One phenylalanine stands out at this site, meeting side chains from both helices of the starting 63-residue minibinder. It lies on a largely helical, nonpolar surface of the target, a TetR C-terminal Firmicutes type domain-containing transcriptional regulator from Corynebacterium epidermidicanis.

Target sequence: MHQHRPQVHAILKSLRKAEMERFFFRALRQMMAAIVAELSIGHTLDDADQKFIIDHYTLAVLGHLSHWIATGMKDDPAELVRRLQFVMQGHVLESIERYAIGFVQPKDSRLLDPSSCADQIAGDNQAS

Starting binder: MEEKIIKILKKFNRKKKKIMEEYYEAVKSGSGSKMEDFDKALEKMLYLLIDTLEELEELEKEE

Predicted complex (target, then binder):
Amino acid sequence: MHQHRPQVHAILKSLRKAEMERFFFRALRQMMAAIVAELSIGHTLDDADQKFIIDHYTLAVLGHLSHWIATGMKDDPAELVRRLQFVMQGHVLESIERYAIGFVQPKDSRLLDPSSCADQIAGDNQAS
Amino acid sequence: MEEKIIKILKKFNRKKKKIMEEYYEAVKSGSGSKMEDFDKALEKMLYLLIDTLEELEELEKEE
Repeated sequence: MHQHRPQVHAILKSLRKAEMERFFFRALRQMMAAIVAELSIGHTLDDADQKFIIDHYTLAVLGHLSHWIATGMKDDPAELVRRLQFVMQGHVLESIERYAIGFVQPKDSRLLDPSSCADQIAGDNQAS
Repeated sequence: MEEKIIKILKKFNRKKKKIMEEYYEAVKSGSGSKMEDFDKALEKMLYLLIDTLEELEELEKEE
């Protein structure tokens, strides 16, 4: 009876791990939401698109941190930070700009028009 | 164990609030570009997350 504490310990560890993952997700998401709000000034961005951008980059950072933990925290933290900053540089703003221009157009709703999408790919040569 | 975890997370929250305040002040002041303000805030937040995760891992090893 007393030697079955490992089973209870494992369940409590799993619940605690889930709580901490949620805590760090919310904390990082709050910062990412603030940044996306500031970078979105001057752009027309649907609430759903803004939420997706915020969640996308929040999950990307947490995914890298979770992987770093899962591999034993052996990689140099300064190198991890440097790589995350490098890979993300300019991407949040570019994502905002791409969604504001191409994903949903408030006036035109032609996002799912196959001929329009095909013309956009070929039209890079035409529009320039 | 739980009391020590709560202390670590409270310290994290205090530092996060400071990072966010510095970000908003930088944005409001216009002292840097939007990209510079983002990069600084991201760097500080990443190191805060890493430091906090290391503290939590170290605590778990002590048990």

All structures and effects described here are computed, not measured. Mutations are always in the binder, and the starting design is the first lead.

## Variant 1: K16F

Binder K16, in the first helix, lies against target A27 and hydrogen-bonds to Q30. Compared with the starting design, the binder carrying K16F shows a predicted gain in affinity. The phenyl ring gives up the hydrogen bond but contacts both residues, probably covering this patch better than a flexible, charged lysine. Binder K34 also gains a salt bridge to target E38. This variant becomes the current lead.

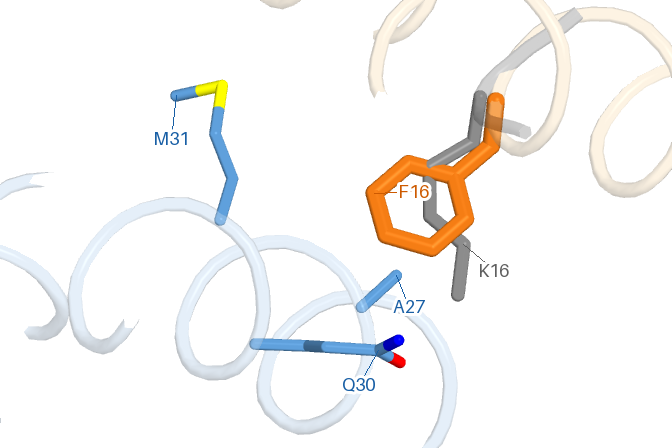
K16F beside target A27, Q30 and M31, with the old side chain gray, the new one orange and target residues blue. Each close-up shows one of several predicted models, with close polar atoms joined by dashes; the description keeps to bonds found in a majority of the models.

## Variant 2: E43K

E43K reverses a charge in the second helix, where the glutamate touches target Q85. The modelled interaction is essentially unaffected. Lysine keeps the contact, suggesting that this neutral amide neighbor accepts either charge. The lead stands.

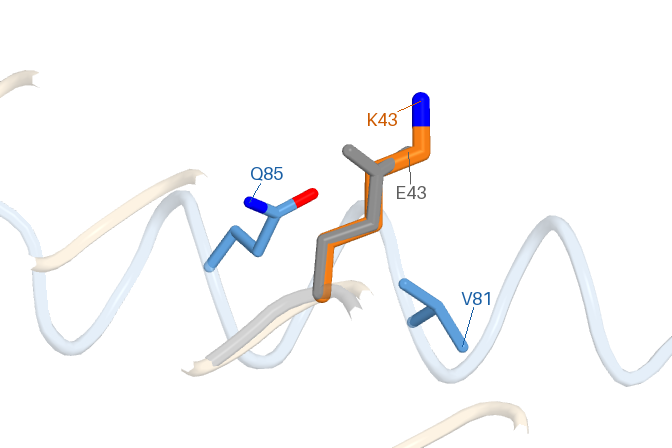
E43K with target V81 and Q85.

## Variant 3: L9P/N13L

Both mutations fall in the first helix, where L9 meets target M20, F23 and F24, and N13 meets F23. When the pair is tried, predicted binding drops. L13 still reaches target F23, but P9 makes no lasting contact and the binder sits differently. Proline lacks a backbone NH and may distort the helix, although neither mutation is tested alone. Both are discarded.

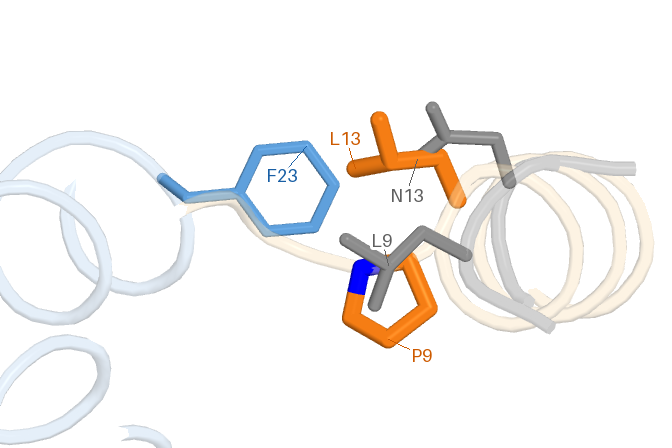
L9P/N13L near target F23, with the old binder superimposed on the new pose.

## Variant 4: I5W/V27R

Binder I5 only grazes target R16 and M20, while V27 rests on target E38. With I5W/V27R in place, the binder is predicted to match the current lead. W5 contacts its two neighbors more fully, and R27 forms a salt bridge with target E38 as binder K34 loses its own. One ion pair may simply replace another. Neither mutation is kept.

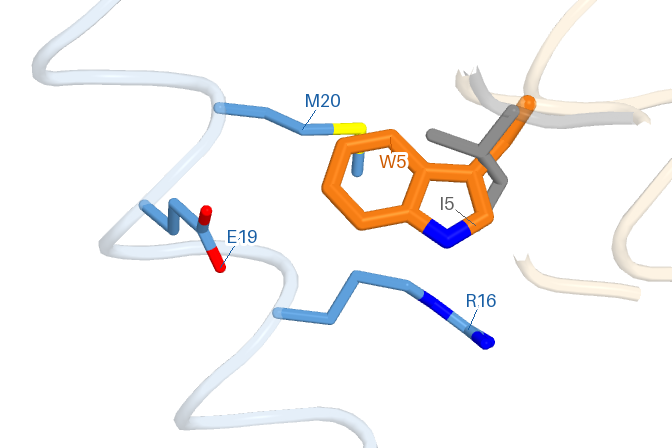
I5W with target R16, E19 and M20.

## Variant 5: L42M

Binder L42 sits against target Q85 and M88. For the L42M variant, computed affinity holds steady. Methionine retains target M88 and trades Q85 for L28, apparently an even exchange between similarly sized nonpolar side chains. Leucine stays.

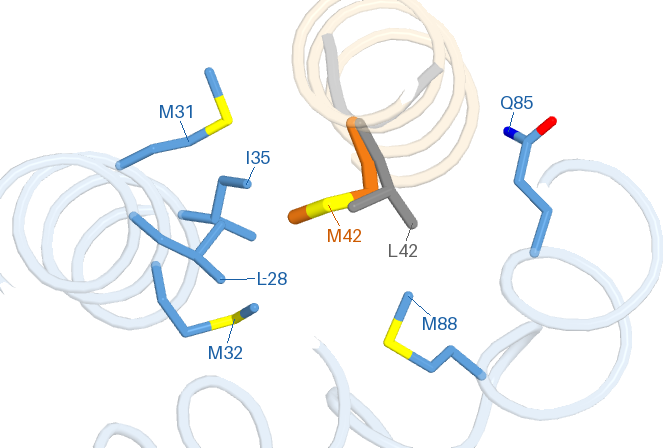
L42M among target L28, M31, M32, I35, Q85 and M88.

## Variant 6: F16W/I50T

Binder F16 covers target A27 and Q30, and I50 nestles against target L65, W68 and P77. Relative to the current lead, F16W/I50T shows a large predicted loss of affinity. W16 keeps both neighbors and hydrogen-bonds to the backbone of target A27, while the smaller, polar T50 loses L65. This variant alone cannot apportion the blame, and the lead is unchanged.

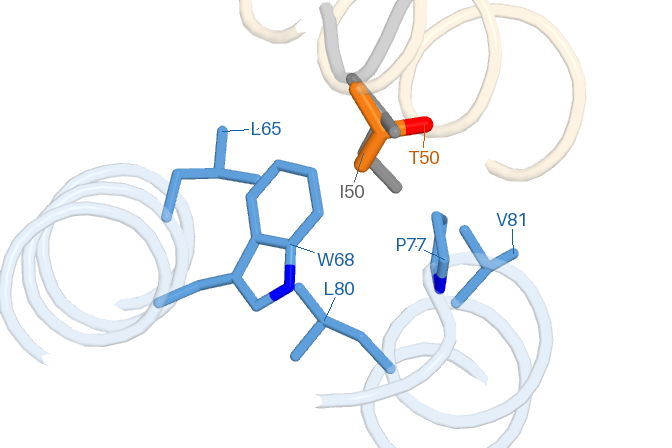
I50T with target L65, W68, P77, L80 and V81.

## Variant 7: F16W

Here F16W alone enlarges the ring over target A27 and Q30. The predicted interaction suffers greatly, so this mutation is enough for a large loss and the cost of I50T remains unknown. The backbone hydrogen bond reappears, but binder M45 loses target A27 and binder K34 loses its salt bridge. The contacts hardly explain so large an effect; perhaps a space that fits a phenyl ring is too tight for an indole. Phenylalanine stays.

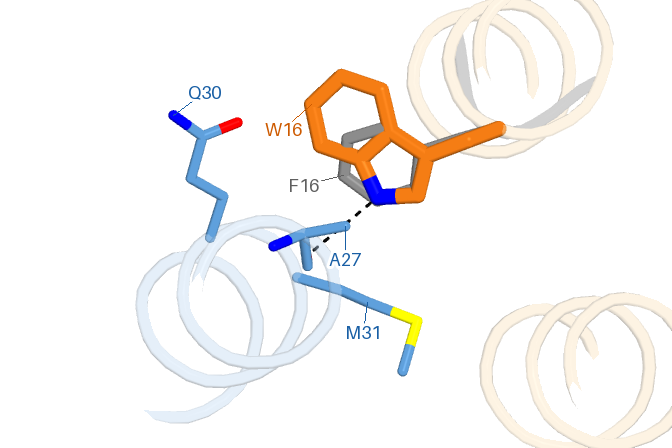
F16W beside target A27, Q30 and M31.

## Variant 8: E54M

Binder E54 touches target W68 and M73. On trying E54M, modelled binding stays level. Methionine contacts only W68, so removing the charge seems to offer nothing here, even beside nonpolar neighbors. The mutation is not adopted.

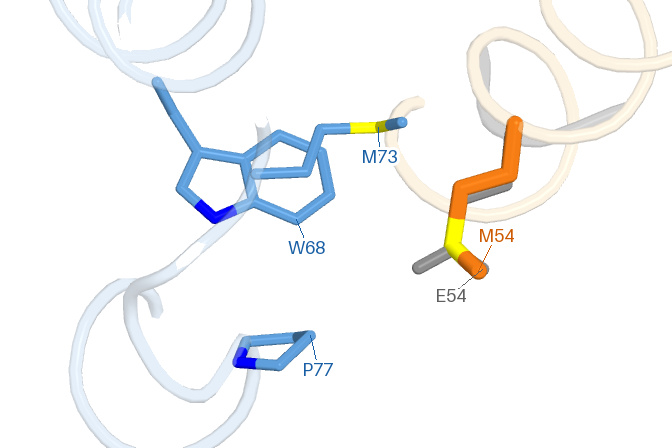
E54M with target W68, M73 and P77.

## Variant 9: E63Y

The binder's last residue, E63, lies beyond the helix and forms a salt bridge with target R16. With E63Y, the binder is expected to bind about as well as the current lead. Tyrosine finds no stable partner, which suggests that the terminal ion pair contributes little. The lead is retained.

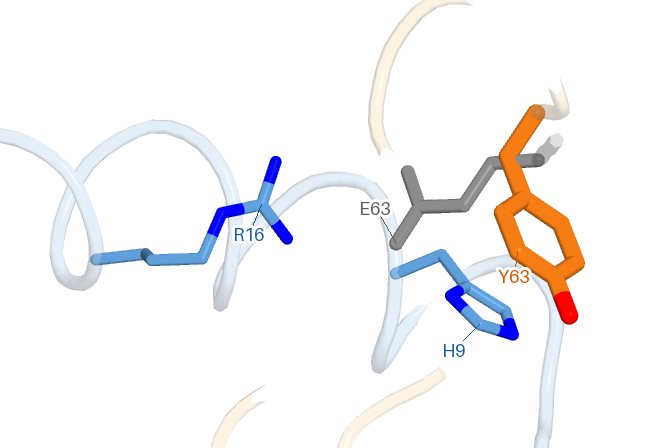
E63Y near target H9 and R16.

## Variant 10: L9F/M45R

Binder L9 contacts target M20, F23 and F24, while M45 lies among target A27, L28 and M31. For L9F/M45R, predicted affinity declines sharply. F9 keeps only target F23, R45 shifts to M31 and I35, and binder F12, N13 and F16 each lose a contact. A charge in this nonpolar patch is a plausible cause, but the bulkier F9 may share responsibility. Neither is carried forward.

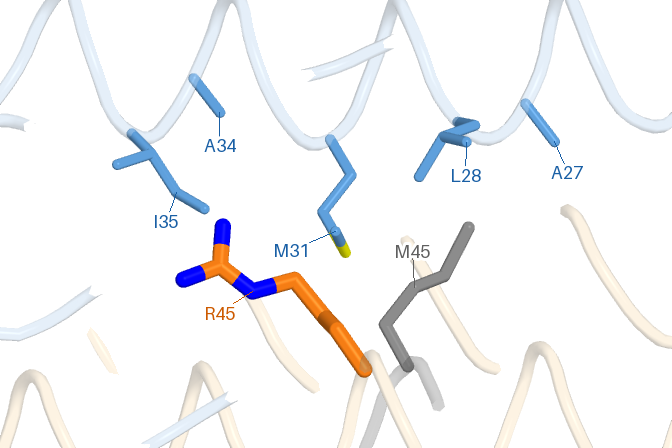
M45R among target A27, L28, M31, A34 and I35.

## Variant 11: L56M/E57Q

Late in the second helix, L56 touches target F24 and E57 touches target M73. Against the current lead, L56M/E57Q shows no real change in computed affinity. M56 moves to target M20, Q57 keeps M73, and binder E60 loses its salt bridge to target K13. This end of the helix seems to tolerate conservative changes. The lead stands.

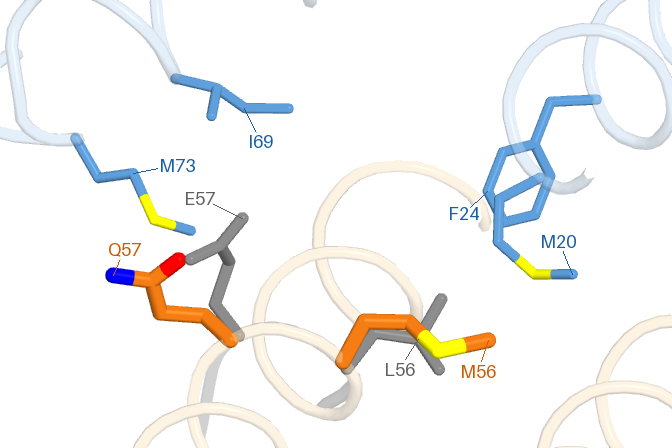
L56M/E57Q with target M20, F24, I69 and M73.

## Variant 12: F38A/L53M

Binder F38 leans on target I35 and V92, and L53 fits among target F24, L65 and I69. The modelled interaction with the F38A/L53M variant benefits. A38 retains only target I35, binder A41 now reaches target M31, and M53 keeps all three of leucine's partners. Removing the ring may let the helix settle closer, or flexible methionine may fit its pocket better; the effects are not separated. Both mutations enter the current lead.

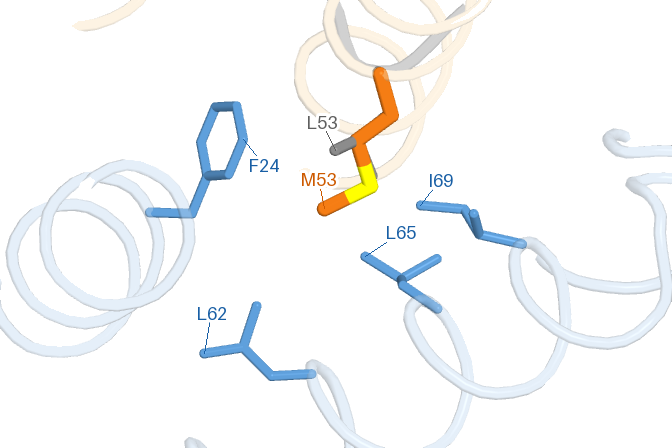
L53M among target F24, L62, L65 and I69.

## Variant 13: L49W

Binder L49 sits among target F24, L28 and L65. When L49W is tried, predicted binding falls. Tryptophan reaches target L62 and I69 but loses L28, and binder M53 loses target L65. The large ring probably crowds a cluster that leucine already fills. Leucine is kept.

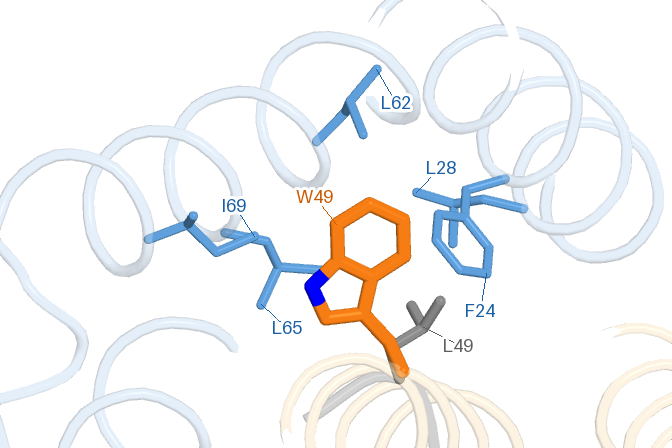
L49W among target F24, L28, L62, L65 and I69.

## Variant 14: M1S

Binder M1, ahead of the first helix, merely brushes target R16. With M1S in place, the binder appears in the model to match the current lead. Serine makes no persistent contact, so this terminus probably adds little. The lead is unchanged.

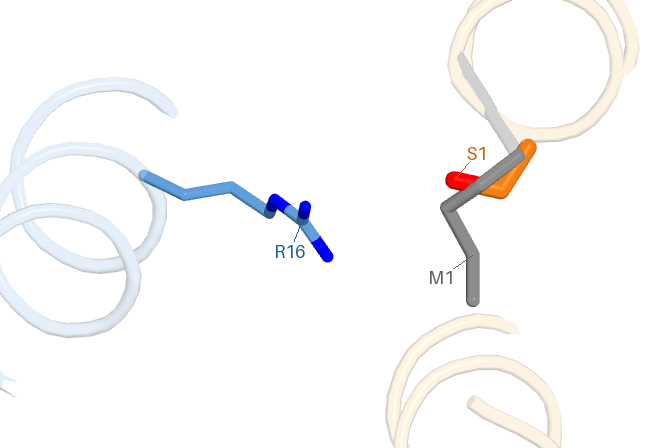
M1S near target R16.

## Variant 15: M35Q

Binder M35, early in the second helix, contacts target L93. For M35Q, predicted affinity is about the same. Glutamine only skims target L39, G90 and L93, implying that the methionine contact is dispensable. The mutation is not taken up.

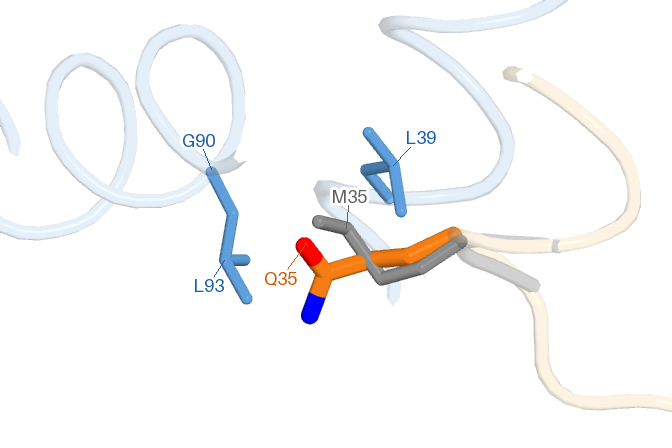
M35Q with target L39, G90 and L93.

## Variant 16: I5V

In the current lead, I5 rests against target R16 and M20. The shorter I5V shows no appreciable change in predicted affinity. Valine makes only glancing contact with target M20. Together with variant 4, this suggests that size matters little at position 5. Isoleucine stays.

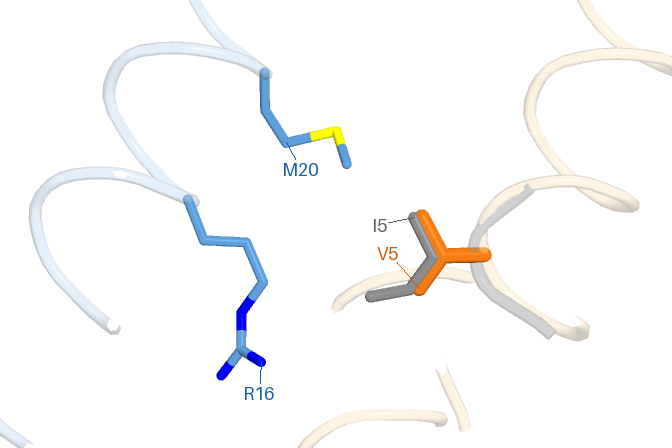
I5V with target R16 and M20.

## Variant 17: A38W/L56I

Binder A38 touches target I35, and L56 touches target M20 and F24. The computed interaction with A38W/L56I suffers. W38 adds target L39 and I56 keeps both partners, but binder A41 loses target M31, the contact gained in variant 12. Bulk at position 38 may hold the helix away, though β-branched I56 could also contribute. Neither mutation is kept.

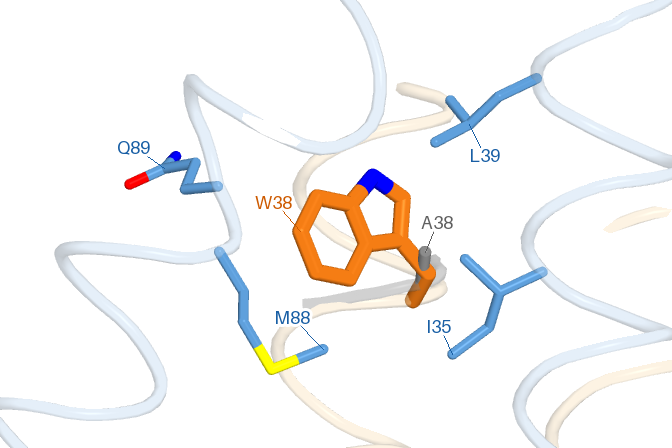
A38W with target I35, L39, M88 and Q89.

## What this target asks of a binder

The best design overall is variant 12, which carries K16F/F38A/L53M and is predicted to bind better than the starting design, with a confidently modelled interface.

Final binder: MEEKIIKILKKFNRKFKKIMEEYYEAVKSGSGSKMEDADKALEKMLYLLIDTMEELEELEKEE

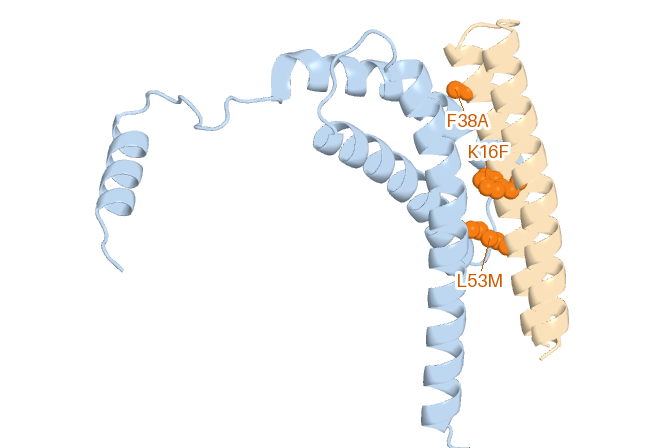
The final complex, with the target pale blue, the binder pale orange and side chains that differ from the start as orange spheres.

The predictions favor a nonpolar interface in which fit matters more than bulk. On the binder's first helix, L9 and F12 meet target F23, and position 16 prefers phenylalanine to lysine or tryptophan over target A27 and Q30. On the second, medium-sized nonpolar residues carry the interface: M45 at target A27, L28 and M31; L46 at V81 and L84; L49 and M53 around F24 and L65; and I50 at L65, W68 and P77. Alanine at 38 with methionine at 53 is favored, though only as a pair.

The clearest predicted liabilities are tryptophan at binder position 16 or 49. Proline or phenylalanine at 9, arginine at 45 and tryptophan at 38 also warrant caution, but each was tried only alongside another mutation. The substitutions at the termini and at positions 5, 27, 35, 42, 43, 54 and 57 leave predicted binding about level, and no single peripheral salt bridge appears decisive.